Substitutions in an antibody Fv against a bacterial bAvd-like domain-containing protein

Target sequence: MALYYHLPVYKASYDLLLAIFLLTKNFSREYKYTIGEDLKKTAAEMILNIYRANSAAAKKEIIQKARENLEVIRLYTRLLKDLKQISAEKLIQVNELIESVSRQTAGWQNSSK

Starting Fv: VH: EVQLQQSGPVLVKPGASVKISCKASGYTFDDNNWHWVRQSNGKSLEWIGRIFLEFGIISYKHNFKDKASLTVDKSSSTAYMELHSLTSEDSAVYYCARGSFEYWGQGTTLTVSS VL: QAVVTQESALTTSPGETVTLTCRSSTGAVTSGNLANWVQEKPDHLFTGLIAGTTYRFPGVPARFSGSLIGDKAALTITGAQTEDEAIYFCALFFDLIKVFGGGTKLTVL

Computed backbone of the complex, before any changes:
Amino acid sequence: MALYYHLPVYKASYDLLLAIFLLTKNFSREYKYTIGEDLKKTAAEMILNIYRANSAAAKKEIIQKARENLEVIRLYTRLLKDLKQISAEKLIQVNELIESVSRQTAGWQNSSK
Amino acid sequence: EVQLQQSGPVLVKPGASVKISCKASGYTFDDNNWHWVRQSNGKSLEWIGRIFLEFGIISYKHNFKDKASLTVDKSSSTAYMELHSLTSEDSAVYYCARGSFEYWGQGTTLTVSS
Amino acid sequence: QAVVTQESALTTSPGETVTLTCRSSTGAVTSGNLANWVQEKPDHLFTGLIAGTTYRFPGVPARFSGSLIGDKAALTITGAQTEDEAIYFCALFFDLIKVFGGGTKLTVL
């Protein structure tokens, strides 16, 4: 009985995914179909890797892929703030979601094979 | 100028529930993150939880998840915290704060006394 | 179960530079702890100064700066003024929650 949606790491990842989709709604067209689409795709890949890791016997490498997705998200959100698509305050709020996923995936990876 | 106006002081008996309001005024169009914090007699600030209205996210510190319920009425720019099953240990000054603690309400004193 | 520790009190003089620190019981404070700094003036008047370790809110005087120094978050007041006499709280982010320190009472004489 896999209850992946009860995992703290899944909730943290879903909250970040939702935030990214909501943020990108208001991007200018110039960035919406470039960085905005890449950001949404990367967030979707991240949560898919978390789902796969929950089902896998050997999890470390799959969790590492999710953590790599997260670093791309971190880079892109900082870039979007520099491109004035999100405010500095919004970046800080999104960073709370990013850091929650980072800490939980790190702990999960360290406790896994 | 952003201002957060909280509801007035409350005196209640143990076991009661109370709803504290926090109304924002001024220009605040993209900051939908509301925090609640309390300060008990003589000591540190204690974070209770936050409601991230724009994203529909509600988070509570573990010891408050059955104590507090957070809501927002966007049309009136008012956040609410309902506190349940009050005991004397819940007596404190309760604050709302917006964003990453940029703006704070004036505080609501809650006294739970038999 | 993180504990956030600040100096209980510091004294400075107008024009001097003073640094307040914020330490975590769980280890070194990093940028991932997204440190906040909040000022409390008399009659429970709270105002945010810094978020995300280094971001100074609009309207906060430039003499306030946030940083990491060693294994701690720090609030530096460069050229303290008498109106800076207040209690300063830090908050650190851990696992979806914020944890406040006990506050530092800054006296400016």

The site on this bAvd-like domain-containing protein was helical, running from target Ala88 to Gln104 with an adjoining patch between Asp15 and Leu22. In the starting complex, target Glu96 formed salt bridges with heavy Arg50 and light Lys98, target Lys90 paired with heavy Glu54, and target Gln93 lay against heavy Phe52. All structures and effects here were computed, and none was confirmed by experiment.

Antibody residues are marked heavy or light and numbered sequentially along each chain. Each step was made on the best design so far, called the reference, and compared with it.

Step 1 was light Asn33Ile, at a CDR-L1 residue that only grazed target Arg103. The predicted effect was neutral, and the substitution was not kept. Isoleucine made the same marginal contact, and although a few contacts shifted elsewhere, this side chain probably sat too far out for its polarity to matter.

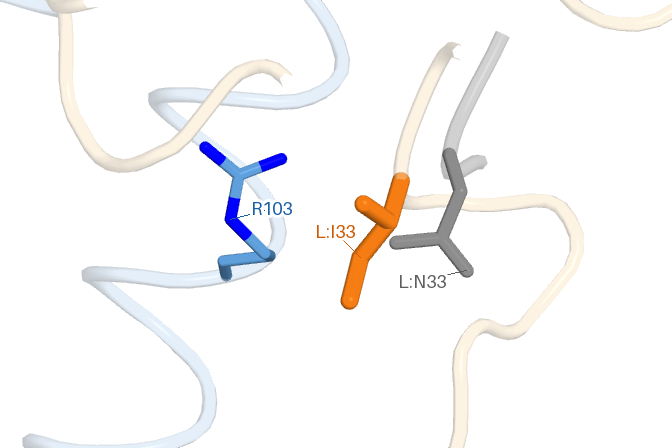
Light Asn33Ile beside target Arg103, with the old side chain gray, the new one orange and the target residue blue. Here and below, any dashes link polar atoms that lie close in one sampled model; the text follows the consensus of the predictions, so the two can differ.

Step 2 combined heavy Ser100Phe + light Gly52Pro. The CDR-H3 serine had a backbone hydrogen bond to target Glu89, and the CDR-L2 glycine brushed target Ile92. The pair was computed to be strongly unfavorable and was dropped. No reliable pose emerged, so there were no new contacts to interpret. The ring may have been too bulky, or proline may have distorted its loop.

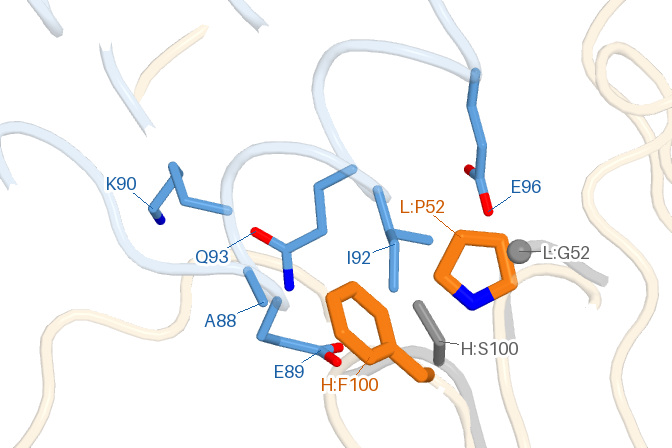
Heavy Ser100Phe + light Gly52Pro laid onto the reference pose, near target Glu89, Ile92 and Gln93.

Step 3 tried light Leu34Tyr + light Phe93Asn. The CDR-L1 leucine rested against target Asn95 and Glu96, and the CDR-L3 phenylalanine against target Glu96 and Glu99. This variant was predicted to bind more weakly, so the reference stood. Tyrosine added contact with target Glu99 and a hydrogen bond to the backbone of target Asn95, while asparagine hardly reached target Glu96. Either a poorly fitting tyrosine or lost packing at light position 93 could have been responsible.

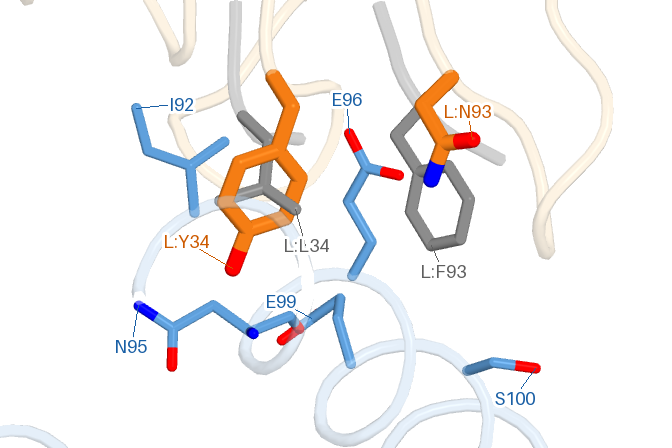
Light Leu34Tyr + light Phe93Asn with target Asn95, Glu96 and Glu99.

Step 4, light Tyr55Leu, replaced a CDR-L2 ring that covered target Ala88 and Ile92. The predicted effect was negative, and tyrosine stayed. Leucine still met target Ile92 but lost Ala88, suggesting that a broad ring was needed to span these residues, one helical turn apart.

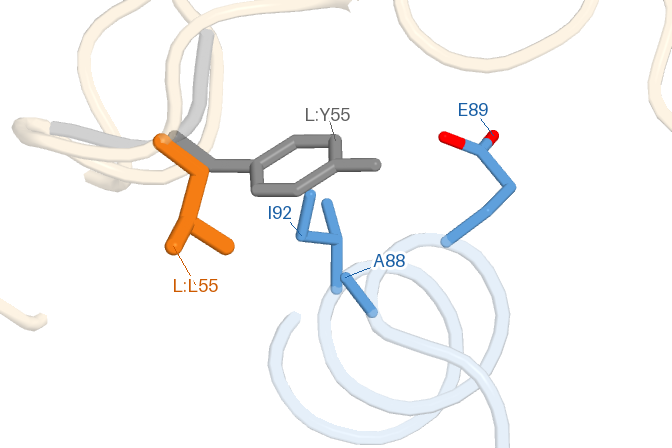
Light Tyr55Leu with target Ala88, Glu89 and Ile92.

Step 5 made light Leu34Phe + light Phe57Asn. The leucine contacted target Asn95 and Glu96, while the CDR-L2 phenylalanine skimmed target Glu89. The combination was computed to be unfavorable and was discarded. The new ring extended to target Glu99, and the asparagine had no lasting contact. As in step 3, an aromatic at light position 34 may have fitted badly despite touching more, but again it came with a second substitution.

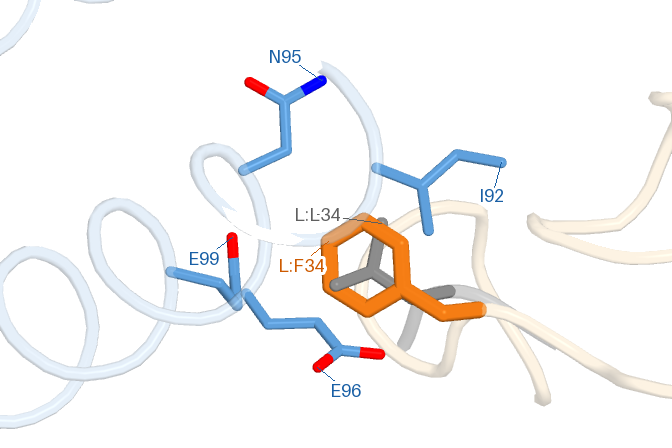
Light Leu34Phe with target Asn95, Glu96 and Glu99.

Step 6 paired heavy Phe55Trp + light Phe94Tyr. The heavy residue, in CDR-H2, touched target Ala19, and the light one, in CDR-L3, just reached target Arg103. The variant was predicted to bind more tightly and became the reference. Tryptophan spread across target Ala19, Leu22, Lys90, Gln93, Val94 and Leu97, while the tyrosine remained peripheral. Heavy Asp31 gained a salt bridge to target Lys90, and heavy Ile57 lost target Asp15. The larger ring covering a mostly hydrophobic patch between helices was the likeliest cause, though it was never tested alone.

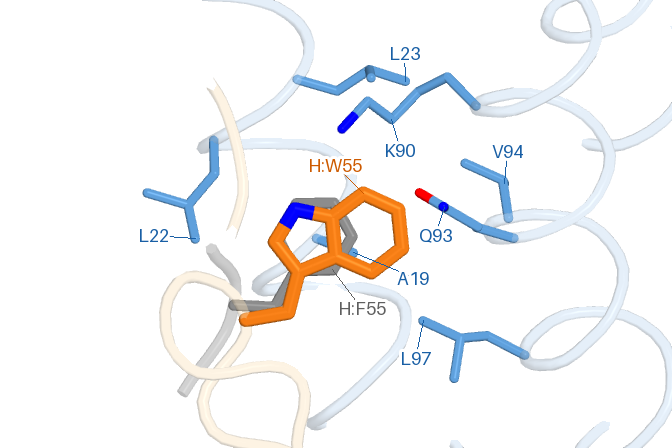
Heavy Phe55Trp among target Ala19, Leu22, Lys90, Gln93, Val94 and Leu97.

Step 7 was light Tyr55Phe, at the ring over target Ala88 and Ile92. Predicted binding was essentially unchanged, and the reference kept tyrosine. Phenylalanine preserved both contacts. Read with step 4, this implied that the ring mattered and the hydroxyl was dispensable.

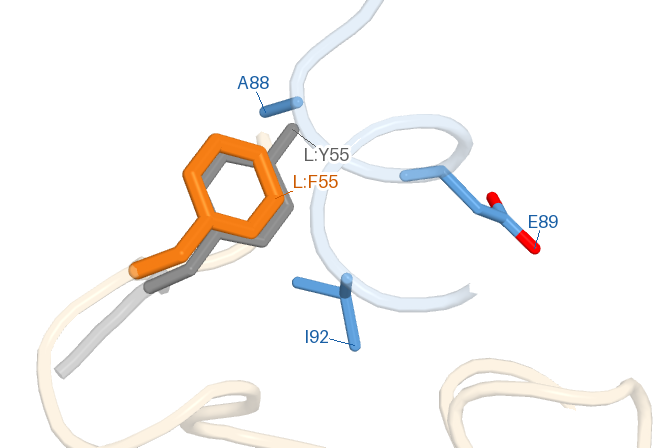
Light Tyr55Phe with target Ala88, Glu89 and Ile92.

Step 8, heavy Asp31Phe, replaced the CDR-H1 aspartate now paired with target Lys90. Binding was predicted to be weaker, and the substitution was left behind. The ring leaned on that lysine, heavy Trp55 lost contact with it, and heavy Asp30 took over the salt bridge. Since a bridge survived, the cost may have come from putting a bulky hydrophobic group beside the charge and disturbing nearby packing.

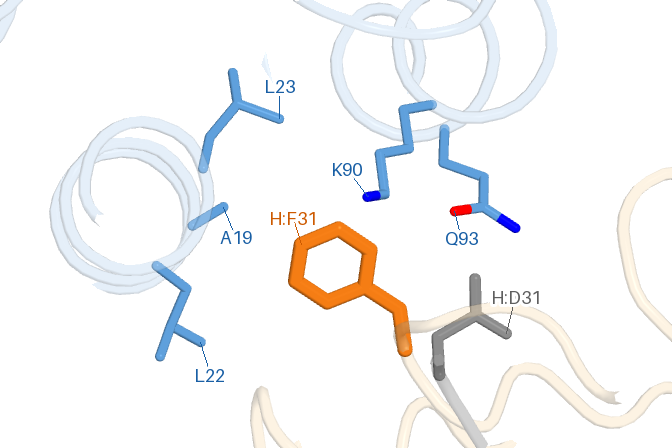
Heavy Asp31Phe with target Leu22, Lys90 and Gln93.

Step 9 introduced light Leu34Thr where leucine lay against target Asn95 and Glu96. It was computed to be unfavorable, so leucine remained. Threonine hydrogen bonded to target Glu96 but gave up Asn95, and heavy Asn33 gained a hydrogen bond to target Gln93. The polar contacts apparently did not repay the lost packing. With the aromatic variants also faring worse, a medium-sized hydrophobic side chain seemed to suit this position.

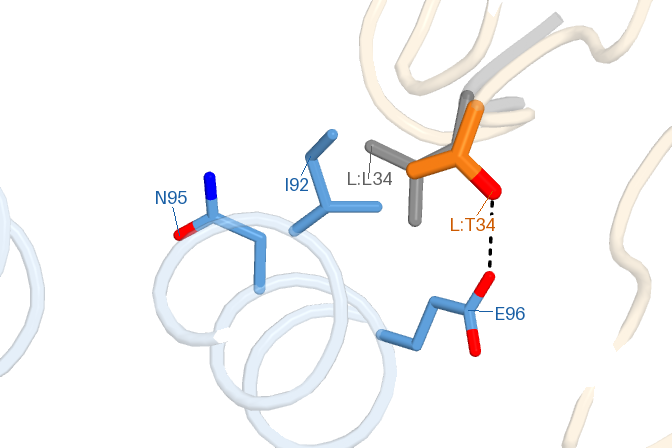
Light Leu34Thr with target Ile92, Asn95 and Glu96.

Step 10 combined light Ala35Pro + light Lys98Trp. The CDR-L1 alanine had no consistent contact, and the CDR-L3 lysine formed a salt bridge with target Glu96. The predicted effect was positive, and both substitutions entered the reference. Tryptophan both hydrogen bonded to target Glu96 and pressed against it, while proline stayed off the target. Heavy Asn32 gained a hydrogen bond to target Gln93, and the bridge to target Lys90 passed from heavy Asp31 to heavy Asp30, which also approached the like-charged target Glu89. With heavy Arg50 already supplying a countercharge, an indole may have served target Glu96 better than a second cation, but proline could also have helped by shaping its loop.

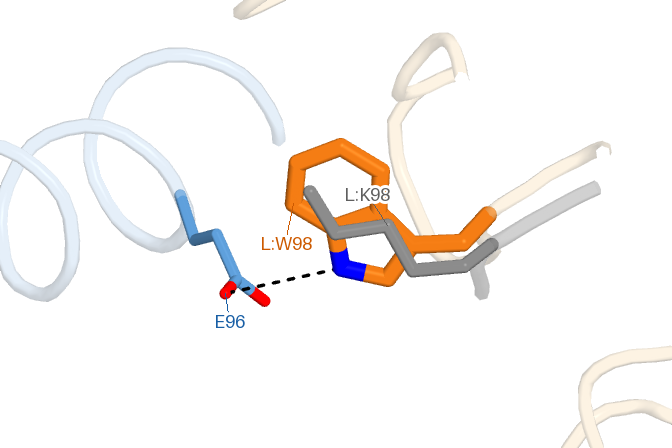
Light Lys98Trp beside target Glu96.

Step 11 tried heavy Arg50Gln + light Phe57Leu. The CDR-H2 arginine paired with target Glu96, and the phenylalanine by now rested on target Glu89. The variant was predicted to bind far more weakly and was rejected. It could not be placed reliably on the target. Removing the remaining salt bridge to target Glu96 was a plausible cause, although the lost ring may have contributed.

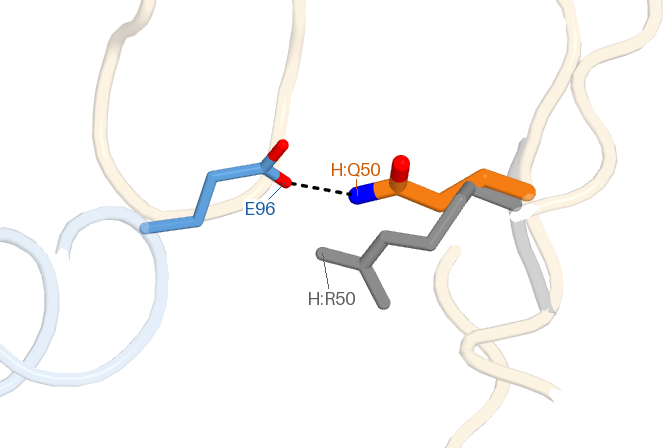
Heavy Arg50Gln beside target Glu96.

Step 12 was light Phe93Leu, at the ring contacting target Glu96 and Glu99. It was computed to be favorable and was carried forward. Leucine retained only target Glu96, but light Leu96 now settled against target Glu96 and Ser100, and light Asp95 exchanged its backbone hydrogen bond to that serine for a side-chain one. A smaller hydrophobic residue probably let CDR-L3 seat better while preserving packing that asparagine had lost in step 3.

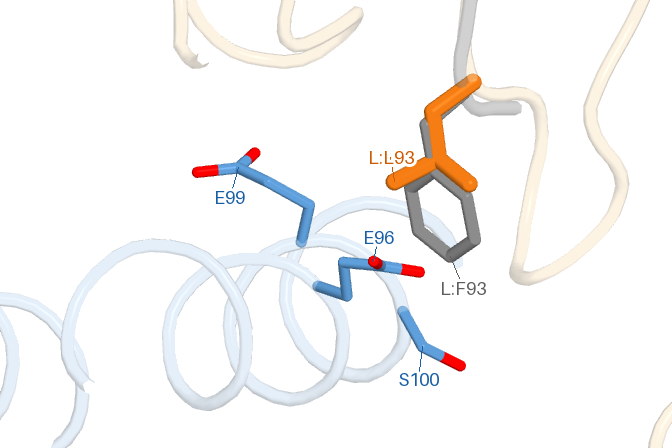
Light Phe93Leu with target Glu96, Glu99 and Ser100.

Step 13, heavy Asn32Ser, shortened the CDR-H1 residue hydrogen bonded to target Gln93. The predicted effect was strongly negative, and asparagine stayed. Serine only grazed target Glu89 and Gln93, probably being too short to make the bond. Farther away, target Arg103 lost its packing with light Asp95 and gained a backbone hydrogen bond with light Leu93.

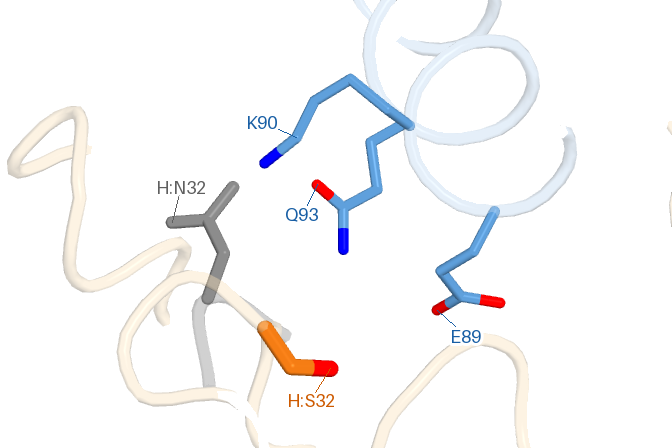
Heavy Asn32Ser with target Glu89, Lys90 and Gln93.

Step 14 made heavy Asn32Ser + light Tyr94Leu, changing that same partner of target Gln93 and a tyrosine at the fringe of target Arg103. Much weaker binding was predicted, leaving the reference unchanged. Serine again missed the hydrogen bond, and leucine held no stable contact. Light Asp95 also lost its bond to target Ser100 and its packing against target Arg103. Given step 13, the serine probably sufficed to explain the drop.

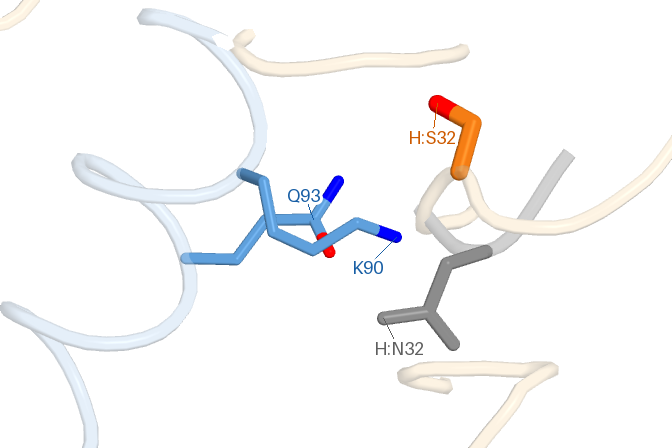
Heavy Asn32Ser with target Lys90 and Gln93.

Step 15 paired heavy Asp30Tyr + light Tyr55Leu. The CDR-H1 aspartate bridged to target Lys90, and the tyrosine covered target Ala88 and Ile92. Together they were computed to be highly unfavorable, and neither was kept. The new tyrosine scarcely met target Lys90, and leucine again missed target Ala88. The drop exceeded that of step 4, suggesting an added cost from the broken salt bridge, though the reference had changed in between.

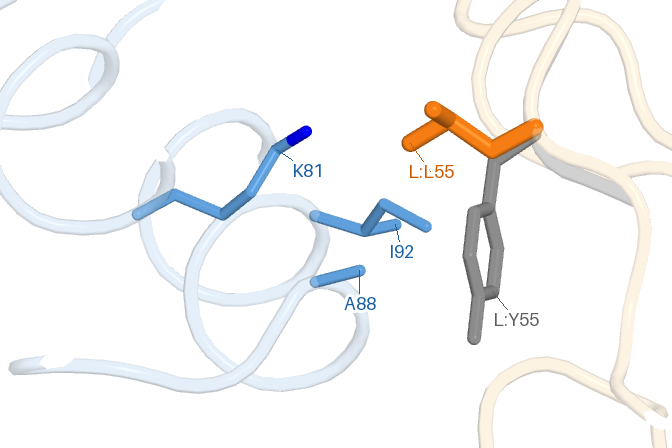
Light Tyr55Leu with target Lys81, Ala88 and Ile92.

The best design was the reference from step 12, carrying heavy Phe55Trp and light Ala35Pro + Phe93Leu + Phe94Tyr + Lys98Trp. It was predicted to bind far more tightly than the starting Fv, with a confidently modelled interface.

Final Fv: VH: EVQLQQSGPVLVKPGASVKISCKASGYTFDDNNWHWVRQSNGKSLEWIGRIFLEWGIISYKHNFKDKASLTVDKSSSTAYMELHSLTSEDSAVYYCARGSFEYWGQGTTLTVSS VL: QAVVTQESALTTSPGETVTLTCRSSTGAVTSGNLPNWVQEKPDHLFTGLIAGTTYRFPGVPARFSGSLIGDKAALTITGAQTEDEAIYFCALLYDLIWVFGGGTKLTVL

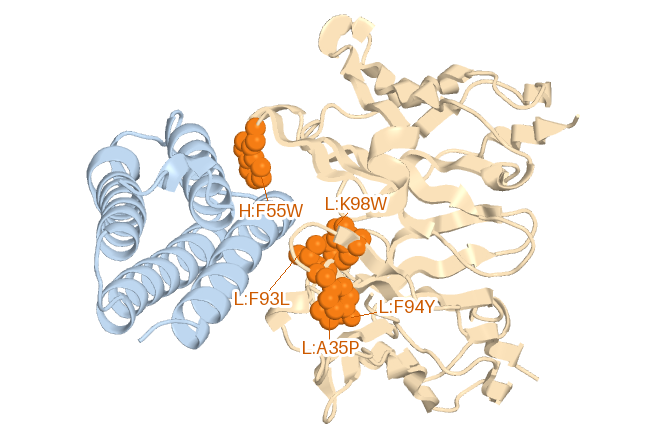
The whole final complex, with the target pale blue, the Fv pale orange and the side chains that differ from the start as orange spheres.

Overall, the predictions favored a binder organized around target Glu96, Gln93 and Lys90. Target Glu96 was best served by a positive charge from heavy Arg50, a hydrogen-bonding ring from light Trp98, and leucines at light positions 34 and 93. Target Gln93 favored an amide that could reach it from heavy position 32, and target Lys90 favored acidic partners, finally heavy Asp30 and Glu54. Around these polar contacts, the preferred design placed a large aromatic at heavy position 55 over target Ala19, Val94 and Leu97, and a ring at light position 55 across target Ala88 and Ile92.

Single substitutions argued against serine at heavy position 32, phenylalanine at heavy 31, threonine at light 34 and leucine at light 55. Paired substitutions argued, less specifically, against removing the charge of heavy Arg50 or Asp30, adding rings at heavy position 100 or light 34, and putting proline at light 52.